Q: The target is a PilZ domain-containing protein from Idiomarinaceae, possibly a single domain of it, and the binder is a nanobody.
Target sequence: MLESNDNRNFMRMSINADAKVTFHKSGETQSFNAVCLDLSAEGLSLKVPVELEKGQQLTAEVVSAGGVPSLKATAEVVHSQRLEDNSGDYILGCRIISMD
Starting nanobody: EVQLVESGGGLVEAGGSLRLSCVASGLTDDIIAMAWFRQVPGQEREFVSHIMWRSGSTYYADSVKGRFTISRDNAKNAMYLQMNELKPDDTAVYYCAAISPHRGDYSGGNLYGFWGQGTQVTVSS

Predicted structure:
């Protein structure tokens, strides 16, 4: 009998932190407020008001409390899912390319 | 399991220097960032400096900028704080802290989930 562990490659911090997302598309820089739902060494999940396609790069500036400086992640969208509430929001699953 | 052990604290005259060390053990390849905080009894912990573990990018509180230098040695799983031009106001217990994805749940807004025991720094005038 196989041991199945669907979360074998992911340990995440559920943080629900404010974030500012910046991305470049069609020669323009765009930004919006978002919520970082969770964070790991490999990725982050963002609740955002706009759909971004798989492959889109972005910068997420994740705010921390207590006078701690923000974490700035460069990431790539690997999954996007529309929320089926009346918010109009999406959940983006992102792979972290680098952190500053 | 990640464990953080500080060393290098002590008594030093104002204007002097100290170098703090923090050795991480466990799954250090999963560390996102490491930082130094300090605390004076009766006060909240104060952020001092951080270093992003993979990139090496650094950040400093205004009160220590230009005097303190944070660095890391990934081969030794170690972080350092070089403290120059020390002032009596730098007197505190200094803590090593880490952001690690091995923490399953985060609440309370501070991303640092792992903490060392602290090392005392005392700067006499």
């Amino acid at each position: 009998m196989l041991e199945s562990n669907d979360n074998r490659n992911f340990m995440r911090m559920s943080i629900n932190a404010d974030a500012k997302v910046t991305f470049h598309k069609s020669g323009e820089t765009q930004s919006f407020n978002a919520v970082c739902l969770d964070l790991s060494a490999e990725g982050l999940s963002l609740k955002v008001p706009v759909e971004l396609e798989k492959g889109q790069q972005l910068t997420a500036e994740v705010v921390s409390a207590g006078g701690v400086p923000s974490l700035k992640a460069t990431a790539e969208v690997v999954h996007s899912q529309r929320l089926e509430d009346n918010s109009g929001d999406y959940i983006l699953g992102c792979r972290i390319i680098s952190m500053d | 399991e990640v464990q953080l052990v500080e060393s290098g604290g002590g008594l030093v005259e104002a204007g002097g220097s100290l170098r703090l060390s923090c050795v991480a053990s466990g799954l250090t390849d999963d560390i996102i960032a490491m930082a130094w905080f300090r605390q004076v009894p009766g006060q909240e912990r104060e952020f001092v400096s951080h270093i992003m573990w993979r990139s090496g990018s650094t950040y400093y509180a205004d009160s220590v900028k230009g005097r303190f230098t944070i660095s890391r040695d990934n081969a030794k799983n170690a972080m350092y704080l070089q403290m120059n031009e020390l002032k009596p106001d730098d007197t505190a217990v200094y803590y090593c802290a880490a952001i690690s994805p091995h923490r399953g749940d985060y609440s309370g807004g501070n991303l640092y989930g792992f903490w060392g025991q602290g090392t005392q720094v005392t700067v006499s005038s």
Where is the site?

A: It lies mostly on target loops, around M11 to I15, L39 and S40, and S64 to P69, with L71, M99 and D100 on strands. All structures and outcomes here are computed, not measured. Nanobody numbering simply follows the chain, and each trial edits the best design so far, the parent.

Q: The first trial is H102R+D105S, in CDR3. H102 rests against target M11, and D105 grazes target S14. Does the pair make the association less stable?

A: No, predicted stability is about the same, and the parent stays. S105 sits closer to target S14, while R102 only brushes M11. Neither contact seems decisive.

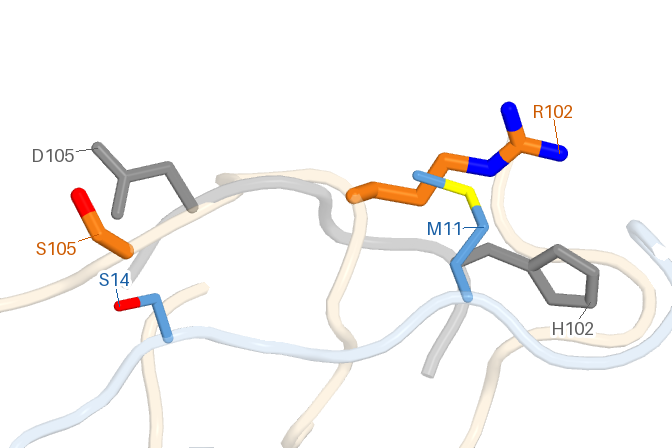
H102R+D105S beside target M11 and S14, with old side chains gray, new ones orange and target residues blue. Only one of the repeated predictions is pictured each time, with dashes for its possible hydrogen bonds; a bond that most other predictions lack is treated as absent in the text.

Q: L111, in CDR3, lies against target I15, S64 and L71. With L111D, is binding tightened or loosened?

A: Greatly loosened, by the prediction, and no reliable pose emerges. Burying a charge beside isoleucine and leucine is probably costly.

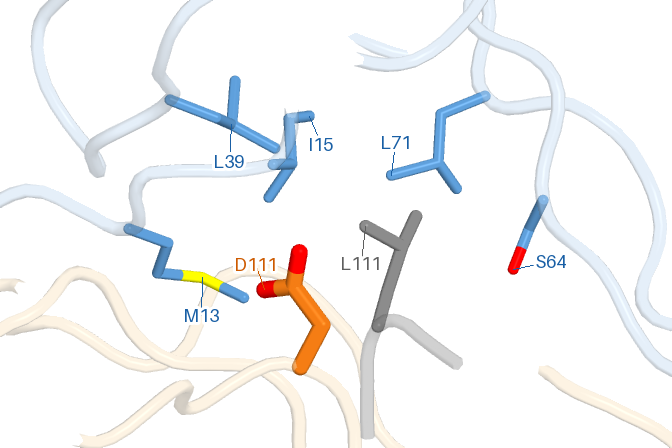
L111D laid onto the parent's pose, near target I15, S64 and L71.

Q: H102R alone replaces the histidine lying on target M11. Keep or toss?

A: Either, as computed binding is about unchanged, so the parent stays. R102 finds no lasting partner, though binder G104 gains a backbone hydrogen bond with target S14. The histidine's contact looks dispensable in this parent.

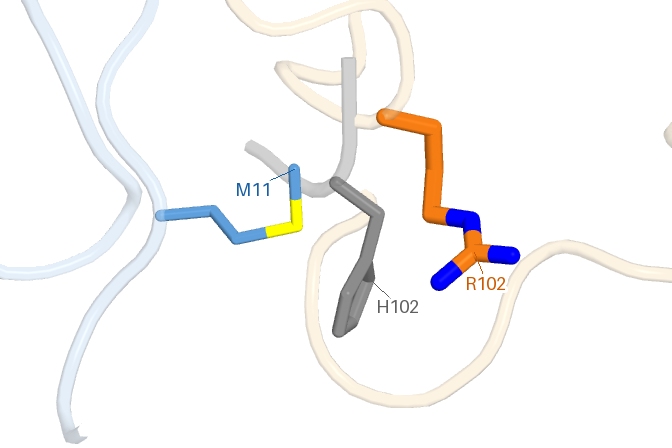
H102R beside target M11.

Q: H50 in CDR2 skims target P69, and S100 in CDR3 skims target M13. Will the target be bound less tightly after H50L+S100L?

A: Yes, far less tightly in the prediction, with no dependable pose. The leucines may crowd or reshape the binding loops, but neither can be singled out.

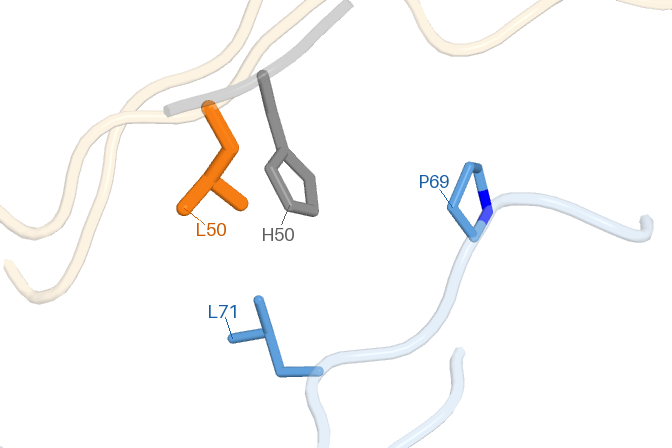
H50L beside target P69 and L71.

Q: R54 in CDR2 has no steady partner, while L111 meets target I15, S64 and L71. Does R54N+L111W reduce affinity?

A: No, predicted affinity increases, and this becomes the parent. W111 keeps those neighbours and adds target V62, V63 and V68, although binder G109 loses its backbone hydrogen bond with target A65. N54 makes no steady contact. The broad indole plausibly covers this nonpolar patch better, but this trial cannot separate the edits.

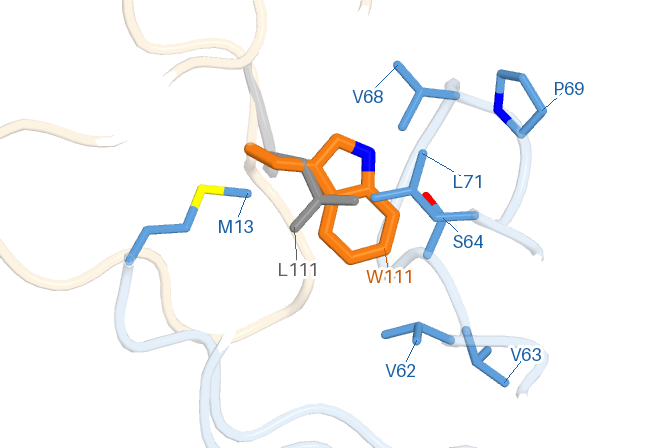
L111W among target V62, V63, S64, V68 and L71.

Q: G108, in CDR3, shares a backbone hydrogen bond with target A65. Does G108P lose or gain affinity relative to the parent?

A: It gains predicted affinity and is carried forward. P108 trades that bond for packing against target S64, and binder Y112 eases away from target V68. Proline restricts the backbone, so it may hold the loop in a shape suited to binding.

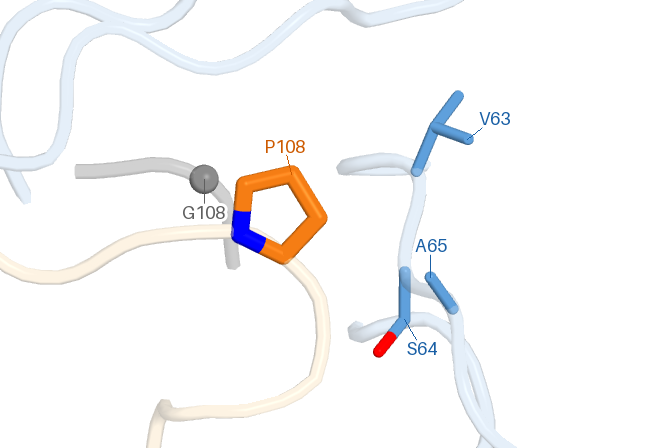
G108P beside target V63, S64 and A65.

Q: P101, in CDR3, sits against target M11, R12 and M13, and D105 grazes target S14. Does P101S+D105N make the association less stable?

A: Yes, much less stable, as modelled. S101 hydrogen-bonds to the backbone of target M11 and meets R12 and S40, while N105 still grazes S14. Binder M52 gains target L71, but binder P108 leaves target S64. The new bond may not repay the loss of proline's rigidity and its contact with M13, though D105N could contribute.

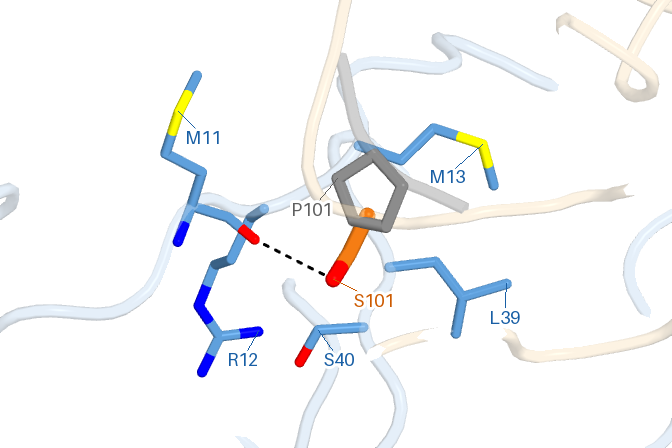
P101S beside target M11, R12, M13 and S40.

Q: I32, in CDR1, nestles among target M13, L39, S40 and A41, and H102 now has no steady partner. With I32F+H102V, is binding tightened or loosened?

A: Sharply loosened, by the look of the prediction. The pose shifts, putting F32 against target I96 and M99, and V102 stays unengaged. Binder S55 loses its hydrogen bond to target M99, and S57 its packing against target D100. The ring may be too bulky for isoleucine's niche, though the edits are not separated.

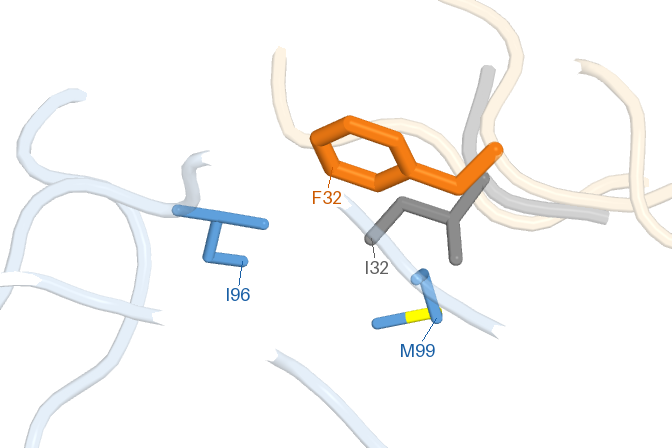
I32F near target I96 and M99, with the parent laid onto the new pose.

Q: Y112, in CDR3, now only brushes target V68. Y112L: keep or toss?

A: Toss; predicted binding worsens greatly, with no trustworthy pose. So faint a contact does not explain that. The tyrosine may support CDR3's own shape.

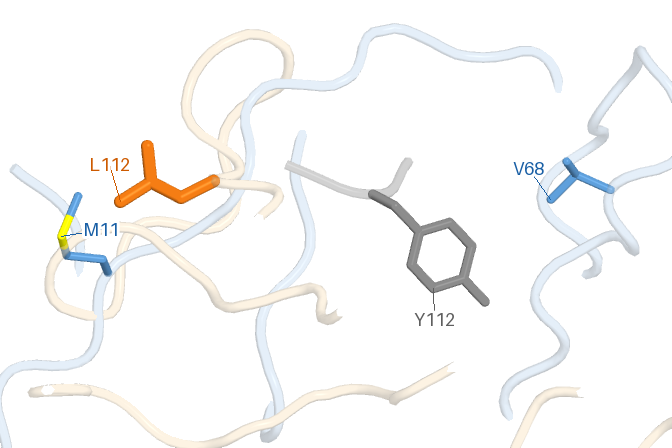
Y112L laid onto the parent's pose, with target M11 and V68.

Q: In this parent, where H102 lacks a steady contact, will the target be bound less tightly after H102R?

A: Yes, less tightly, as computed. R102 reaches target M11, but binder P108 comes off target S64. The same edit is neutral in the starting design, so the altered loop may accommodate arginine less easily.

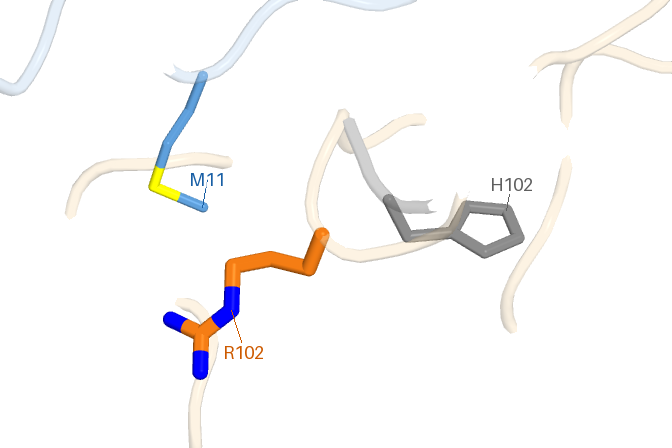
H102R next to target M11.

Q: W111 lies across target V62, V63, S64 and L71. Does reverting it with W111L reduce affinity?

A: Yes, predicted affinity drops steeply. L111 reaches only target I15 and L71. Binder M52, G109 and Y112 recover earlier contacts, while Y106 loses target I15 and P108 loses target S64. This isolates the value of tryptophan, which probably comes from spanning target V62 to S64.

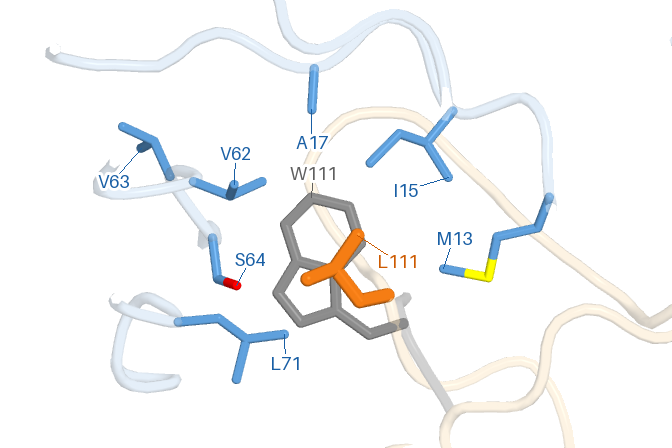
W111L among target I15, V62, V63, S64 and L71.

Q: D30, in CDR1, lightly meets target F10, M11 and A41, and P101 rests on target M11 to M13. Does D30M+P101I lose or gain affinity?

A: It loses a great deal of predicted affinity, and no pose is convincing. A nonpolar side chain may be no substitute for proline's ring, but D30M could share the blame.

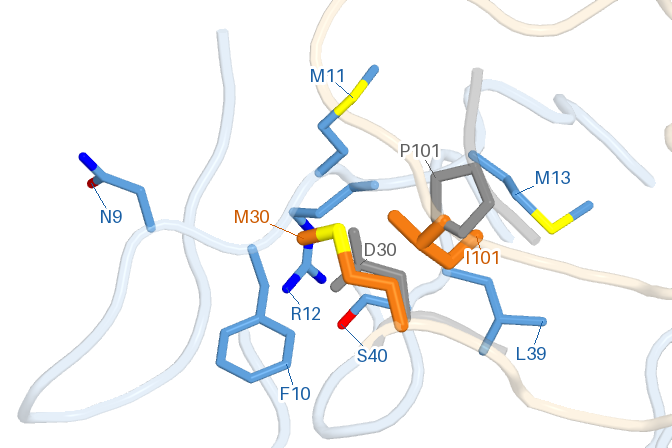
D30M+P101I laid onto the parent's pose, near target F10, M11, R12 and M13.

Q: I32L moves a branch on the side chain touching target M13, L39, S40 and A41. Is the association less stable?

A: Yes, it is predicted to be less stable. L32 keeps target L39 and S40 but loses M13 and A41. Binder D30 gains target F10 and W111 gains target M13, while S57 stops packing against target D100. The size is unchanged, so shape seems to matter.

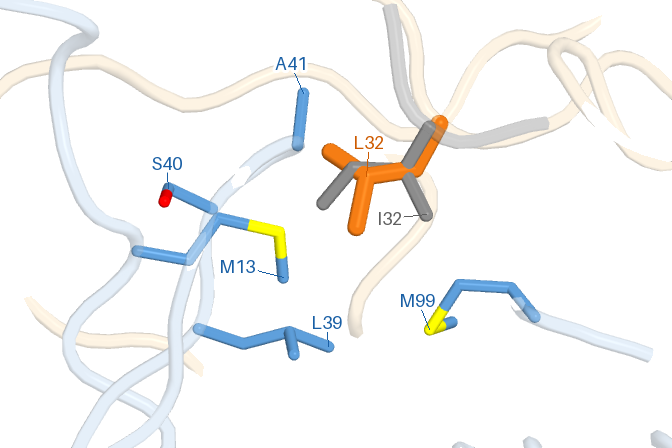
I32L among target M13, L39, S40 and A41.

Q: I32V shortens the isoleucine in that same niche. Is binding tightened or loosened?

A: Much loosened, as modelled. V32 touches target S40 and M99, giving up M13, L39 and A41, though binder H102 gains target M11. Valine is probably too short to fill the space.

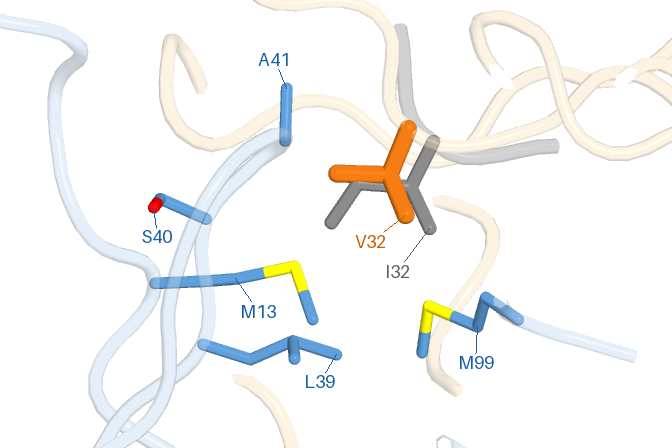
I32V among target M13, L39, S40, A41 and M99.

Q: P101D replaces only the proline against target M11, R12 and M13. Keep or toss?

A: Toss; expected binding is far worse, and the pose is uncertain. Every replacement tried here fares badly, suggesting that proline's shape matters, and a charge beside methionines may add to the cost.

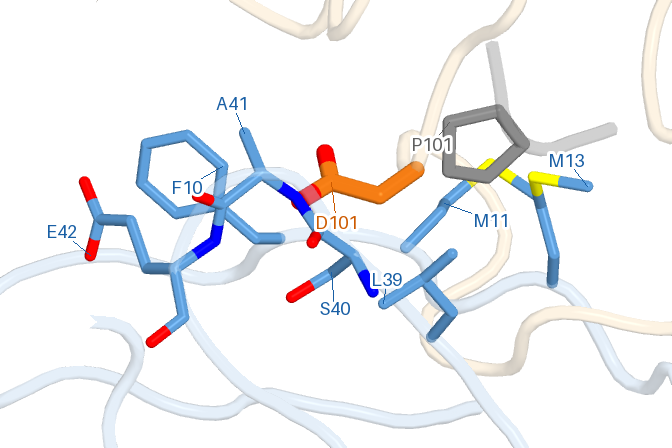
P101D laid onto the parent's pose, near target M11, M13, L39 and S40.

Q: In CDR2, M52 lies against target M99 and D100, and S57 hydrogen-bonds to that D100. Will the target be bound less tightly after M52N+S57K?

A: Yes, far less tightly by prediction, with no reliable placement. Lysine might seem to suit an aspartate, but it may not fit where serine does, and asparagine gives up methionine's nonpolar reach. Either edit could be responsible.

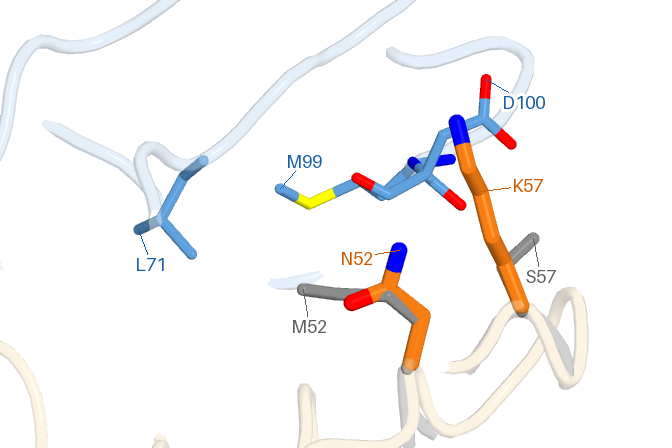
M52N+S57K laid onto the parent's pose, near target L71, M99 and D100.

Q: Y106, in CDR3, covers target M13 and I15 and shares a backbone hydrogen bond with target S14. Does Y106D reduce affinity?

A: Yes, computed affinity decreases. D106 merely skims target S14 and I15. Binder P108 loses target S64, although M52 gains target L71 and Y112 gains target V68. A short, charged side chain probably cannot cover that nonpolar surface as the ring does.

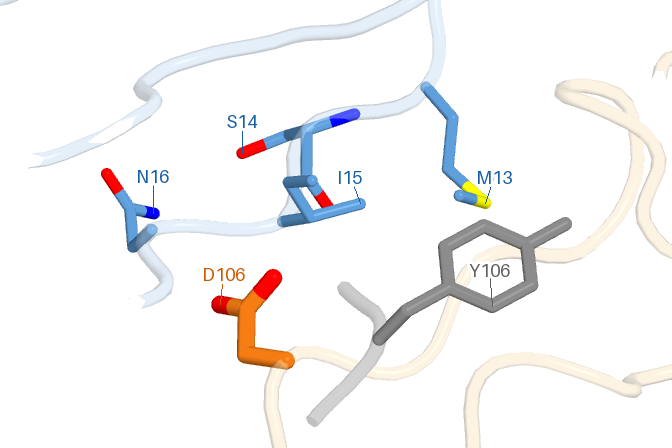
Y106D beside target M13, S14, I15 and N16.

Q: Which design is best overall?

A: The one carrying R54N+G108P+L111W. It is predicted to bind far better than the start, with moderate confidence in its interface.
Final sequence: EVQLVESGGGLVEAGGSLRLSCVASGLTDDIIAMAWFRQVPGQEREFVSHIMWNSGSTYYADSVKGRFTISRDNAKNAMYLQMNELKPDDTAVYYCAAISPHRGDYSPGNWYGFWGQGTQVTVSS

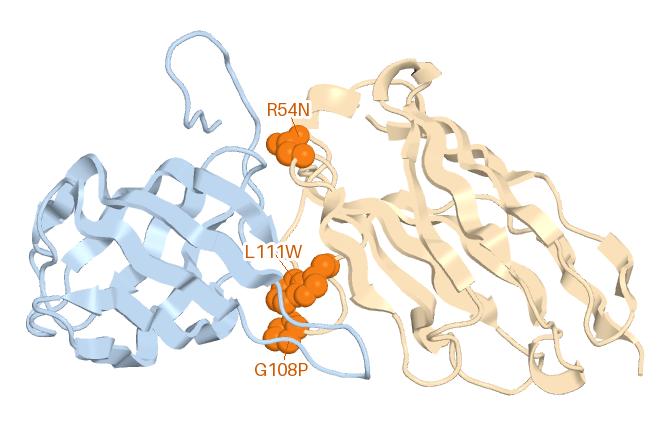
The final complex, with the target pale blue, the binder pale orange and the side chains changed by R54N+G108P+L111W as orange spheres.

Q: What does this target want from a binder?

A: The predictions favor closely fitted nonpolar side chains and, apparently, a firmly shaped CDR3. That means tryptophan at 111 over target V62 to S64 and L71, proline at 108 against target S64, and proline at 101 along target M11 to M13. They also favor tyrosine at 106 over target M13 and I15, isoleucine at 32 between target M13 and L39 to A41, and keeping Y112 despite its faint contact.

Binder M52, S55 and S57 hold target M99 and D100 through packing and hydrogen bonds. Binder F37, F47, H50 and Y59 line target V68 and P69, and binder I99 meets target M13 and L71. None of these is tested alone.

The predictions disfavor aspartate at 101, 106 or 111, even conservative swaps at 32, and arginine at 102 in the improved loop. They also count against H50L+S100L and M52N+S57K as pairs.